# Reshaping a minibinder against phosphoribosylanthranilate isomerase

Let's begin with the surface our binder covered: a patch of helix, strand and loop on N-(5'-phosphoribosyl)anthranilate isomerase, a tryptophan-pathway enzyme from the Terrabacteria group. Every structure and binding verdict here came from computation, with nothing measured.

The target: MTFVPGMVKICGLRDVEHALVAAEAGASALGFILAPSRRQVTPELLNDVRAHLAAMDPSPRIVAVVVNEPEAALRDIVERARPDVVQFSGDEAAAILHDLGAAAFRTVRVPEGATLDGVRYMIDPWLDHACPVDAVLIEAQSPGHFGGTGKVADWELAARLAETYPLVLAGGLTPENVGAGIARVRPSGVDVSSGVEVDGVKSAERIREFIDVARRGFDGARAAEC

Our starting binder, 92 residues long: MELKDFTLNELREIAISVLNVLIDYEKNDKIREKFEEIKEEVMKGYKVSFISKKAGAFIYNNLHKLDRKELIKLVSELLYEIAIKEEEGEEE

Predicted starting complex, target first:
Amino acid sequence: MTFVPGMVKICGLRDVEHALVAAEAGASALGFILAPSRRQVTPELLNDVRAHLAAMDPSPRIVAVVVNEPEAALRDIVERARPDVVQFSGDEAAAILHDLGAAAFRTVRVPEGATLDGVRYMIDPWLDHACPVDAVLIEAQSPGHFGGTGKVADWELAARLAETYPLVLAGGLTPENVGAGIARVRPSGVDVSSGVEVDGVKSAERIREFIDVARRGFDGARAAEC
Amino acid sequence: MELKDFTLNELREIAISVLNVLIDYEKNDKIREKFEEIKEEVMKGYKVSFISKKAGAFIYNNLHKLDRKELIKLVSELLYEIAIKEEEGEEE
């Protein structure tokens, strides 16, 4: 996993063209959703992207996002897609990390009103494992909606978690708000999907803008600590 | 709050979360395999979705306060309520 300052992940990519835009703009990780969704892709796309990135140095990590895959199906995905990272976004127990054959991320969707201790309890098995995840992605928004001041409340909890966890801030991020999110949360990384889309389609311009703003945010946050 | 006040799918969300904790902290392989089998059975009826607001609040505010014996008792109670709601033909 990267301990380079500030991971920037572009998720929900569906084609080589936008994956290359993100890579060339400096994304640290490229996310591809293998679970049922409007952004679902096949393992073969990950191989196509990898082939196009072969000459790039450094190249971004290729992330396969999965939801509740049985162990046999998961092994098949890892063998066929050969991802750098598997991102577990379902109801998996941390026990699934055993003998995975790839690095891992864990997505945690924090409900409104969750306590800090409650969230830590749900995260800790994934970091205490013999083969721990490289990062925990925290989604700080309610399903279906992006509330008014809910951002501030969720970001305060995320900030507390970021003090001790390799936390990636996710959910509702856009080029317009990611700078504030980084300054407030001080995360190890950021993740975006719909915030770089226009009418449900990835926008090369918004991808570039998001990465640029996030990079400046991480550089600024590090300077402020000094 | 009483378990009967949750919907069938909410009970499954809670049960899966409790079982994950039991699985991840269990050192005995045979006992862990038993918890995994129970989880698989609960997942057969489970409609994959984001954790509901009500179930999520229960999970994230309560599970860290329970010891192993209390968690085992809770999963037993959840399985009972799930079975009752399945007999009643309840849908999420």

A script chose the replacements, all in the binder, and each candidate was built on the current lead and compared with it.

## Ser49 to Gln and Ile51 to Tyr

If these replacements were made, the prediction said, binding would improve. Neither loop position had made steady contact. Now Gln49 grazed the target, while Tyr51 hydrogen-bonded to the target's Asp91, Arg109 and Gly144 and leaned on its Phe146. That longer reach may have helped, though neither replacement was tried alone. This became the current lead.

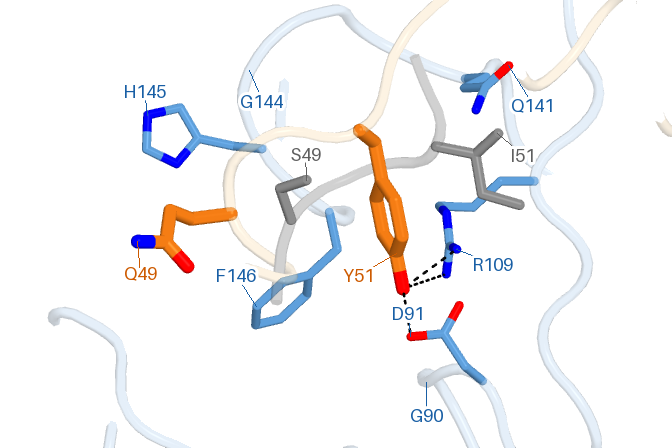
Ser49 to Gln and Ile51 to Tyr near target Asp91, Arg109 and Phe146, with old side chains gray, new ones orange and target residues blue. The close-ups each come from a single predicted structure, whose polar contacts are dashed; the text counts only contacts that most of the models share.

## Asn20 to Tyr and Val21 to Trp

After this pair, the binder was predicted to hold on far more loosely, and no reliable complex emerged. In the first helix, Asn20 had hydrogen-bonded to the target's Asp91 backbone, and Val21 had rested against its Tyr121. Perhaps two bulky rings could not fit.

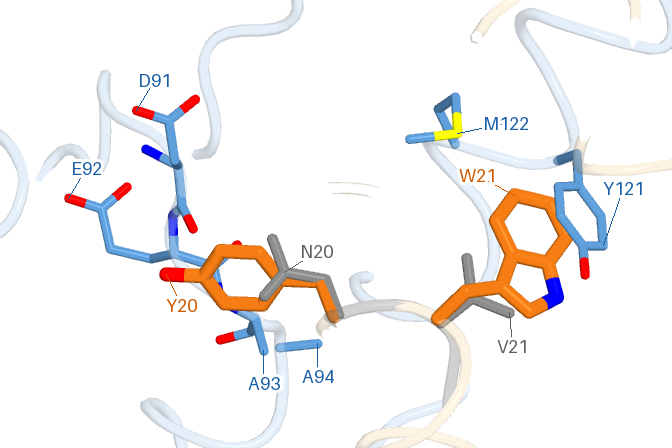
Asn20 to Tyr and Val21 to Trp, overlaid on the earlier pose near target Asp91 and Tyr121.

## Tyr51 to Ser and His64 to Leu

These replacements left predicted binding about the same, so the current lead stayed. Ser51 gave up all the tyrosine's contacts, while Leu64, in the third helix, still met the target's Asp117 and Tyr121. Tyr51 therefore looked dispensable, unless the leucine compensated.

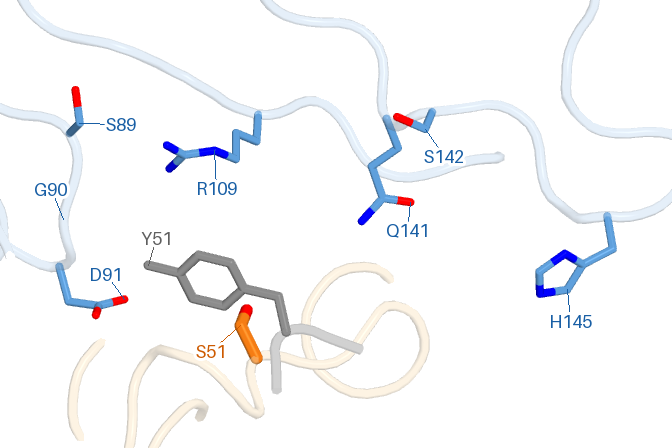
Tyr51 to Ser near target Asp91 and Arg109.

## Gly56 to Gln and Ala57 to Leu

With these two, predicted binding improved, and both were carried forward. The small third-helix residues had only brushed the target's Pro111. Both successors packed against it, and Leu57 also reached the target's Gly113. Covering the proline's nonpolar ring plausibly explained the gain.

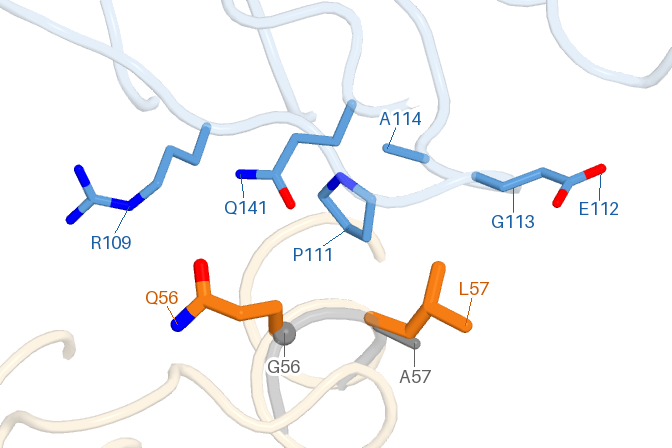
Gly56 to Gln and Ala57 to Leu beside target Pro111 and Gly113.

## Tyr60 to Ile and Leu63 to Trp

This third-helix candidate was expected to finish far behind the current lead. Tyr60 had nestled among the target's Val108, Pro111, Ala114, Val119 and Met122, hydrogen-bonding to its Arg109 backbone. Isoleucine lost that bond, along with Val108 and Met122. Trp63 kept leucine's contact with the target's Tyr121 and added Met122, but the pocket was probably left underfilled.

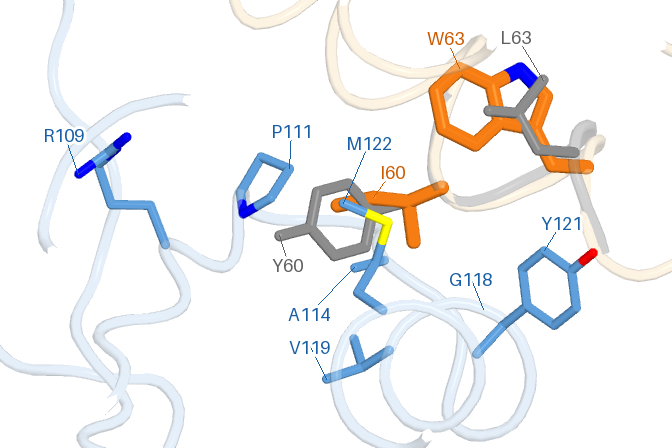
Tyr60 to Ile and Leu63 to Trp near target Arg109, Tyr121 and Met122.

## Asn20 to Gly and Tyr60 to Asp

Were these made, binding would probably be severely compromised; the complex could not be modelled convincingly. Glycine removed the side chain facing the target's Asp91, and aspartate offered a charge to a largely nonpolar pocket. Either might have been responsible.

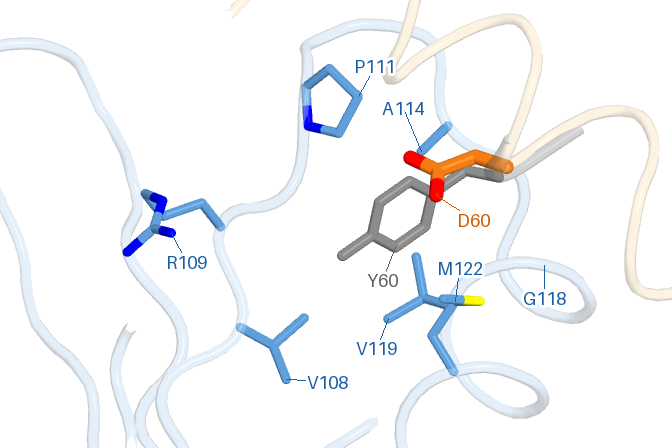
Tyr60 to Asp, overlaid on the earlier pose near target Val108, Val119 and Met122.

## Tyr60 to Gln and His64 to Ser

After these replacements, the modelled grip was much looser. Gln60 touched only the target's Ala114 and Gly118, missing the tyrosine's backbone bond and most of its packing. Ser64 kept the target's Tyr121 but lost Asp117 and Gly118. Both positions apparently covered too little surface.

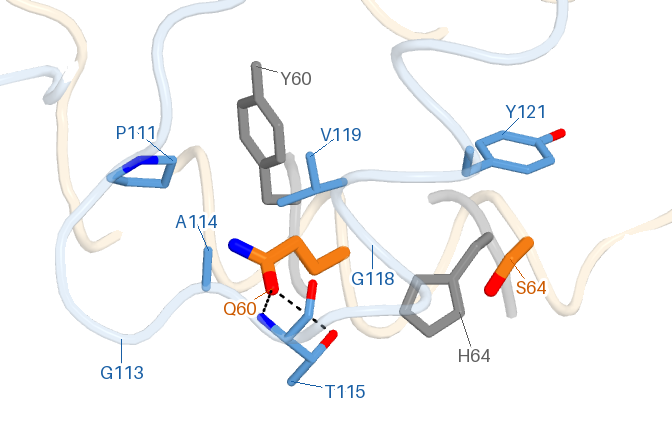
Tyr60 to Gln and His64 to Ser near target Ala114, Gly118 and Tyr121.

## Thr7 to Ser, Glu13 to Gln and Val48 to Ala

This trio strengthened predicted binding and became the current lead. None of the new residues made steady contact, and of the old, only Val48 had grazed the target. Elsewhere, the binder's Val21, Lys53 and Leu57 gained packing, while its Tyr51 let go of the target's Asp91. The contacts gave no clear explanation.

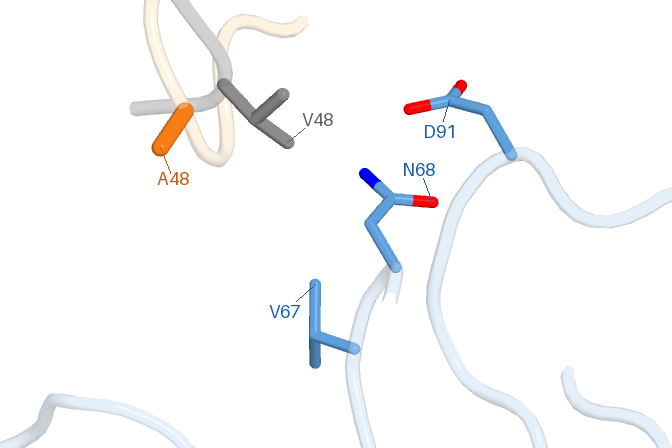
Val48 to Ala near target Asn68 and Asp91.

## His64 to Val and Leu66 to Met

With this pair, predicted binding held steady, and neither was kept. Val64 lost the target's Asp117 but retained Gly118 and Tyr121, which loop position 66 skimmed before and after. Histidine's polar ring seemed unnecessary.

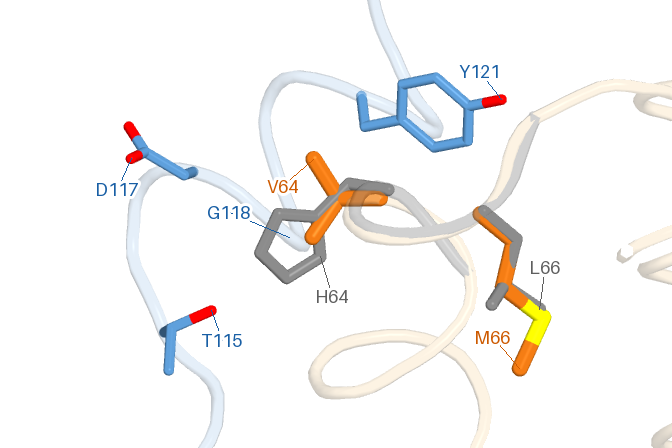
His64 to Val and Leu66 to Met near target Asp117 and Tyr121.

## Met43 to Phe and His64 to Phe

In a test, we would expect this candidate to come out level with the current lead, which stayed. Phe43, in the second helix, lay against the target's Asn68 as methionine had, and Phe64 kept histidine's partners. The rings found nothing new to cover.

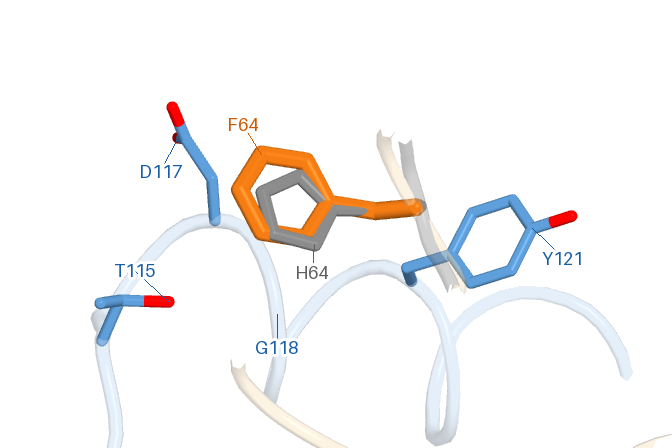
His64 to Phe beside target Asp117, Gly118 and Tyr121.

## Lys39 to Arg, Tyr60 to Phe and Asn61 to Pro

If all three were made, predicted binding would suffer badly, with no trustworthy pose. Lys39 had hydrogen-bonded to the target's Asp91, and Asn61 to its Gly113 and Thr115. Phenylalanine lacks tyrosine's hydroxyl and proline can disrupt a helix, so we could not single out a cause.

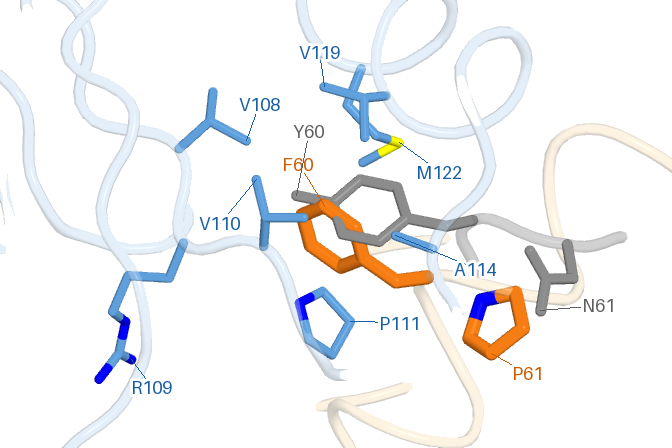
Tyr60 to Phe and Asn61 to Pro near target Arg109, Pro111 and Ala114.

## Gln56 to Glu, Ile59 to Leu and Leu63 to Lys

After these, the binder was predicted to hold far more weakly, and its placement was uncertain. The original residues had packed on the target's Pro111, Met122 and Tyr121, respectively. Two new charges on that greasy face may have been costly, since burying a charge strips away its water.

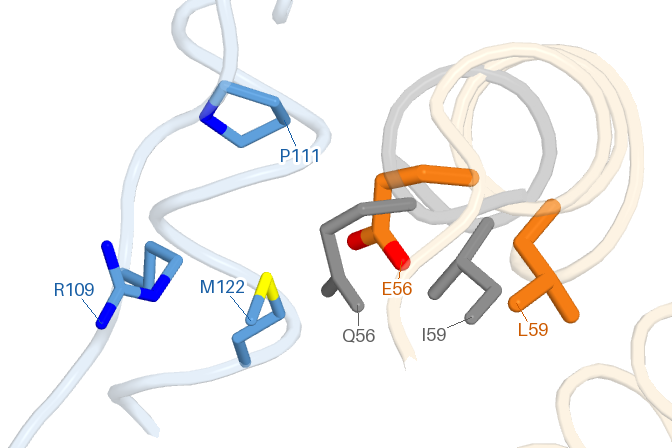
Gln56 to Glu and Ile59 to Leu near target Pro111 and Met122.

## Gln49 to Leu and Leu66 to Phe

These loop replacements left computed binding essentially as it was and were not retained. Leu49 picked up faint contacts with the target's Pro36 and Val67, while Phe66 lost a faint one with its Tyr121. Both seemed too peripheral to matter.

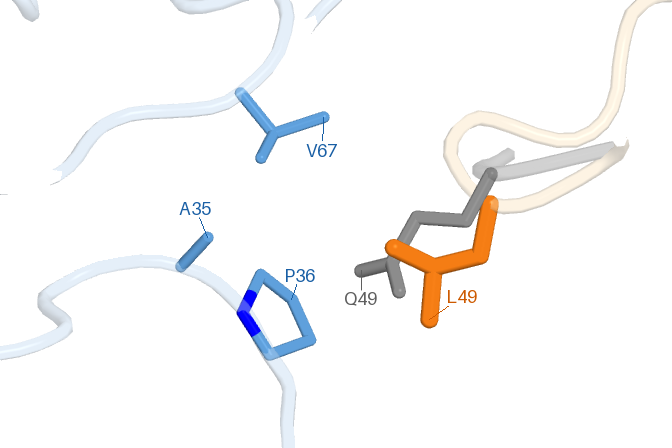
Gln49 to Leu near target Pro36 and Val67.

## Ser17 to Leu and Asn20 to Tyr

With this pair, predicted binding weakened sharply. Leu17 gained packing on the target's Asp91, but Tyr20 lost asparagine's hydrogen bond to that residue's backbone. The binder's Asp24 also lost its hold on the target's Ala93 and a bond to Ala94. The added bulk probably unseated the first helix.

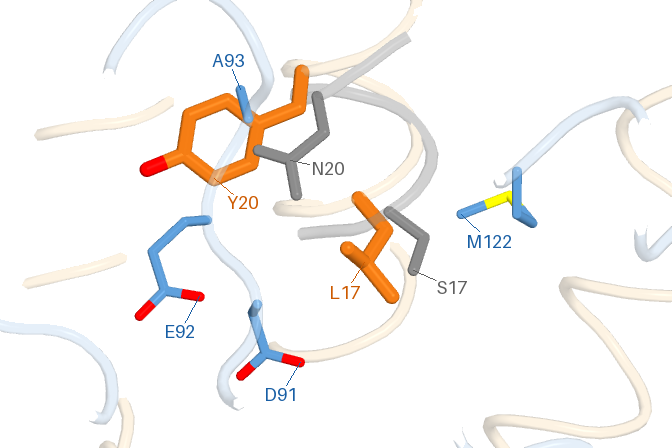
Ser17 to Leu and Asn20 to Tyr near target Asp91 and Ala93.

## Ser17 to Ala, Tyr60 to Glu and Leu71 to Ala

This candidate was predicted to trail the current lead by far, and it yielded no dependable pose. Ser17 and Leu71 had hardly touched the target, so suspicion fell on position 60, where a carboxylate replaced the pocket-filling ring.

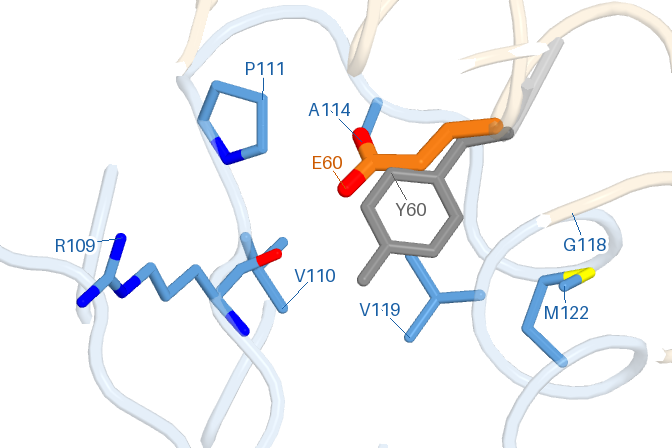
Tyr60 to Glu, overlaid on the earlier pose near target Arg109, Val119 and Met122.

## His64 to Leu and Leu71 to Met

If these were made, binding would probably be little changed, so the current lead stood. Leu64 matched histidine's contacts, and Met71, in the fourth helix, went from leucine's light touch to packing on the target's Tyr121, without evident benefit.

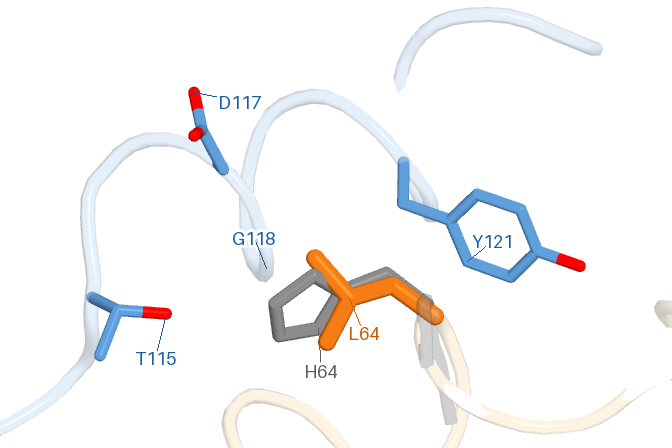
His64 to Leu beside target Asp117, Gly118 and Tyr121.

## What this target wants

The best design carried Thr7 to Ser, Glu13 to Gln, Val48 to Ala, Ser49 to Gln, Ile51 to Tyr, Gly56 to Gln and Ala57 to Leu. It was predicted to bind far better than the start, through a confidently modelled interface.

Its sequence: MELKDFSLNELRQIAISVLNVLIDYEKNDKIREKFEEIKEEVMKGYKAQFYSKKAQLFIYNNLHKLDRKELIKLVSELLYEIAIKEEEGEEE

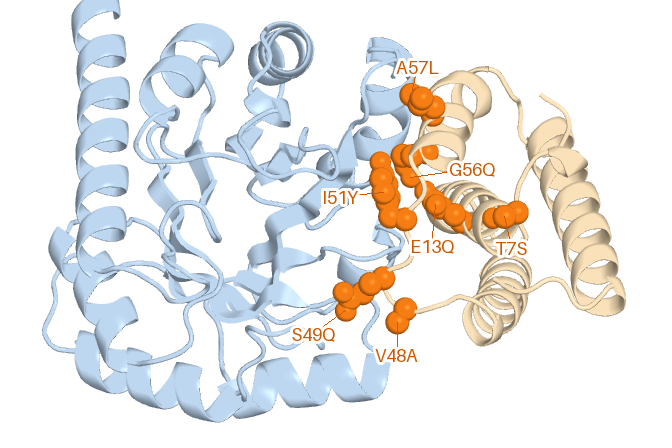
The final complex, target pale blue and binder pale orange, with side chains that differ from the start as orange spheres.

So what did the predictions favor? Above all, they favored the binder's Tyr60, filling a nonpolar pocket and bonding to the target's Arg109 backbone. Every candidate that replaced it or Asn20 fared far worse, although always alongside other changes. The binder's Asn20, Asp24, Lys39 and Asn61 supplied polar groups for the target's exposed backbone. Its Gln56 and Leu57 covered the target's Pro111, while its hydrophobic Val21, Ile59 and Leu63 lay across the target's Tyr121 and Met122.

The predictions tolerated leucine, valine or phenylalanine at binder position 64, and some variety at 43, 49, 51 and 66. They argued against crowding the first helix, shrinking position 60, or putting charges on the third helix's nonpolar face.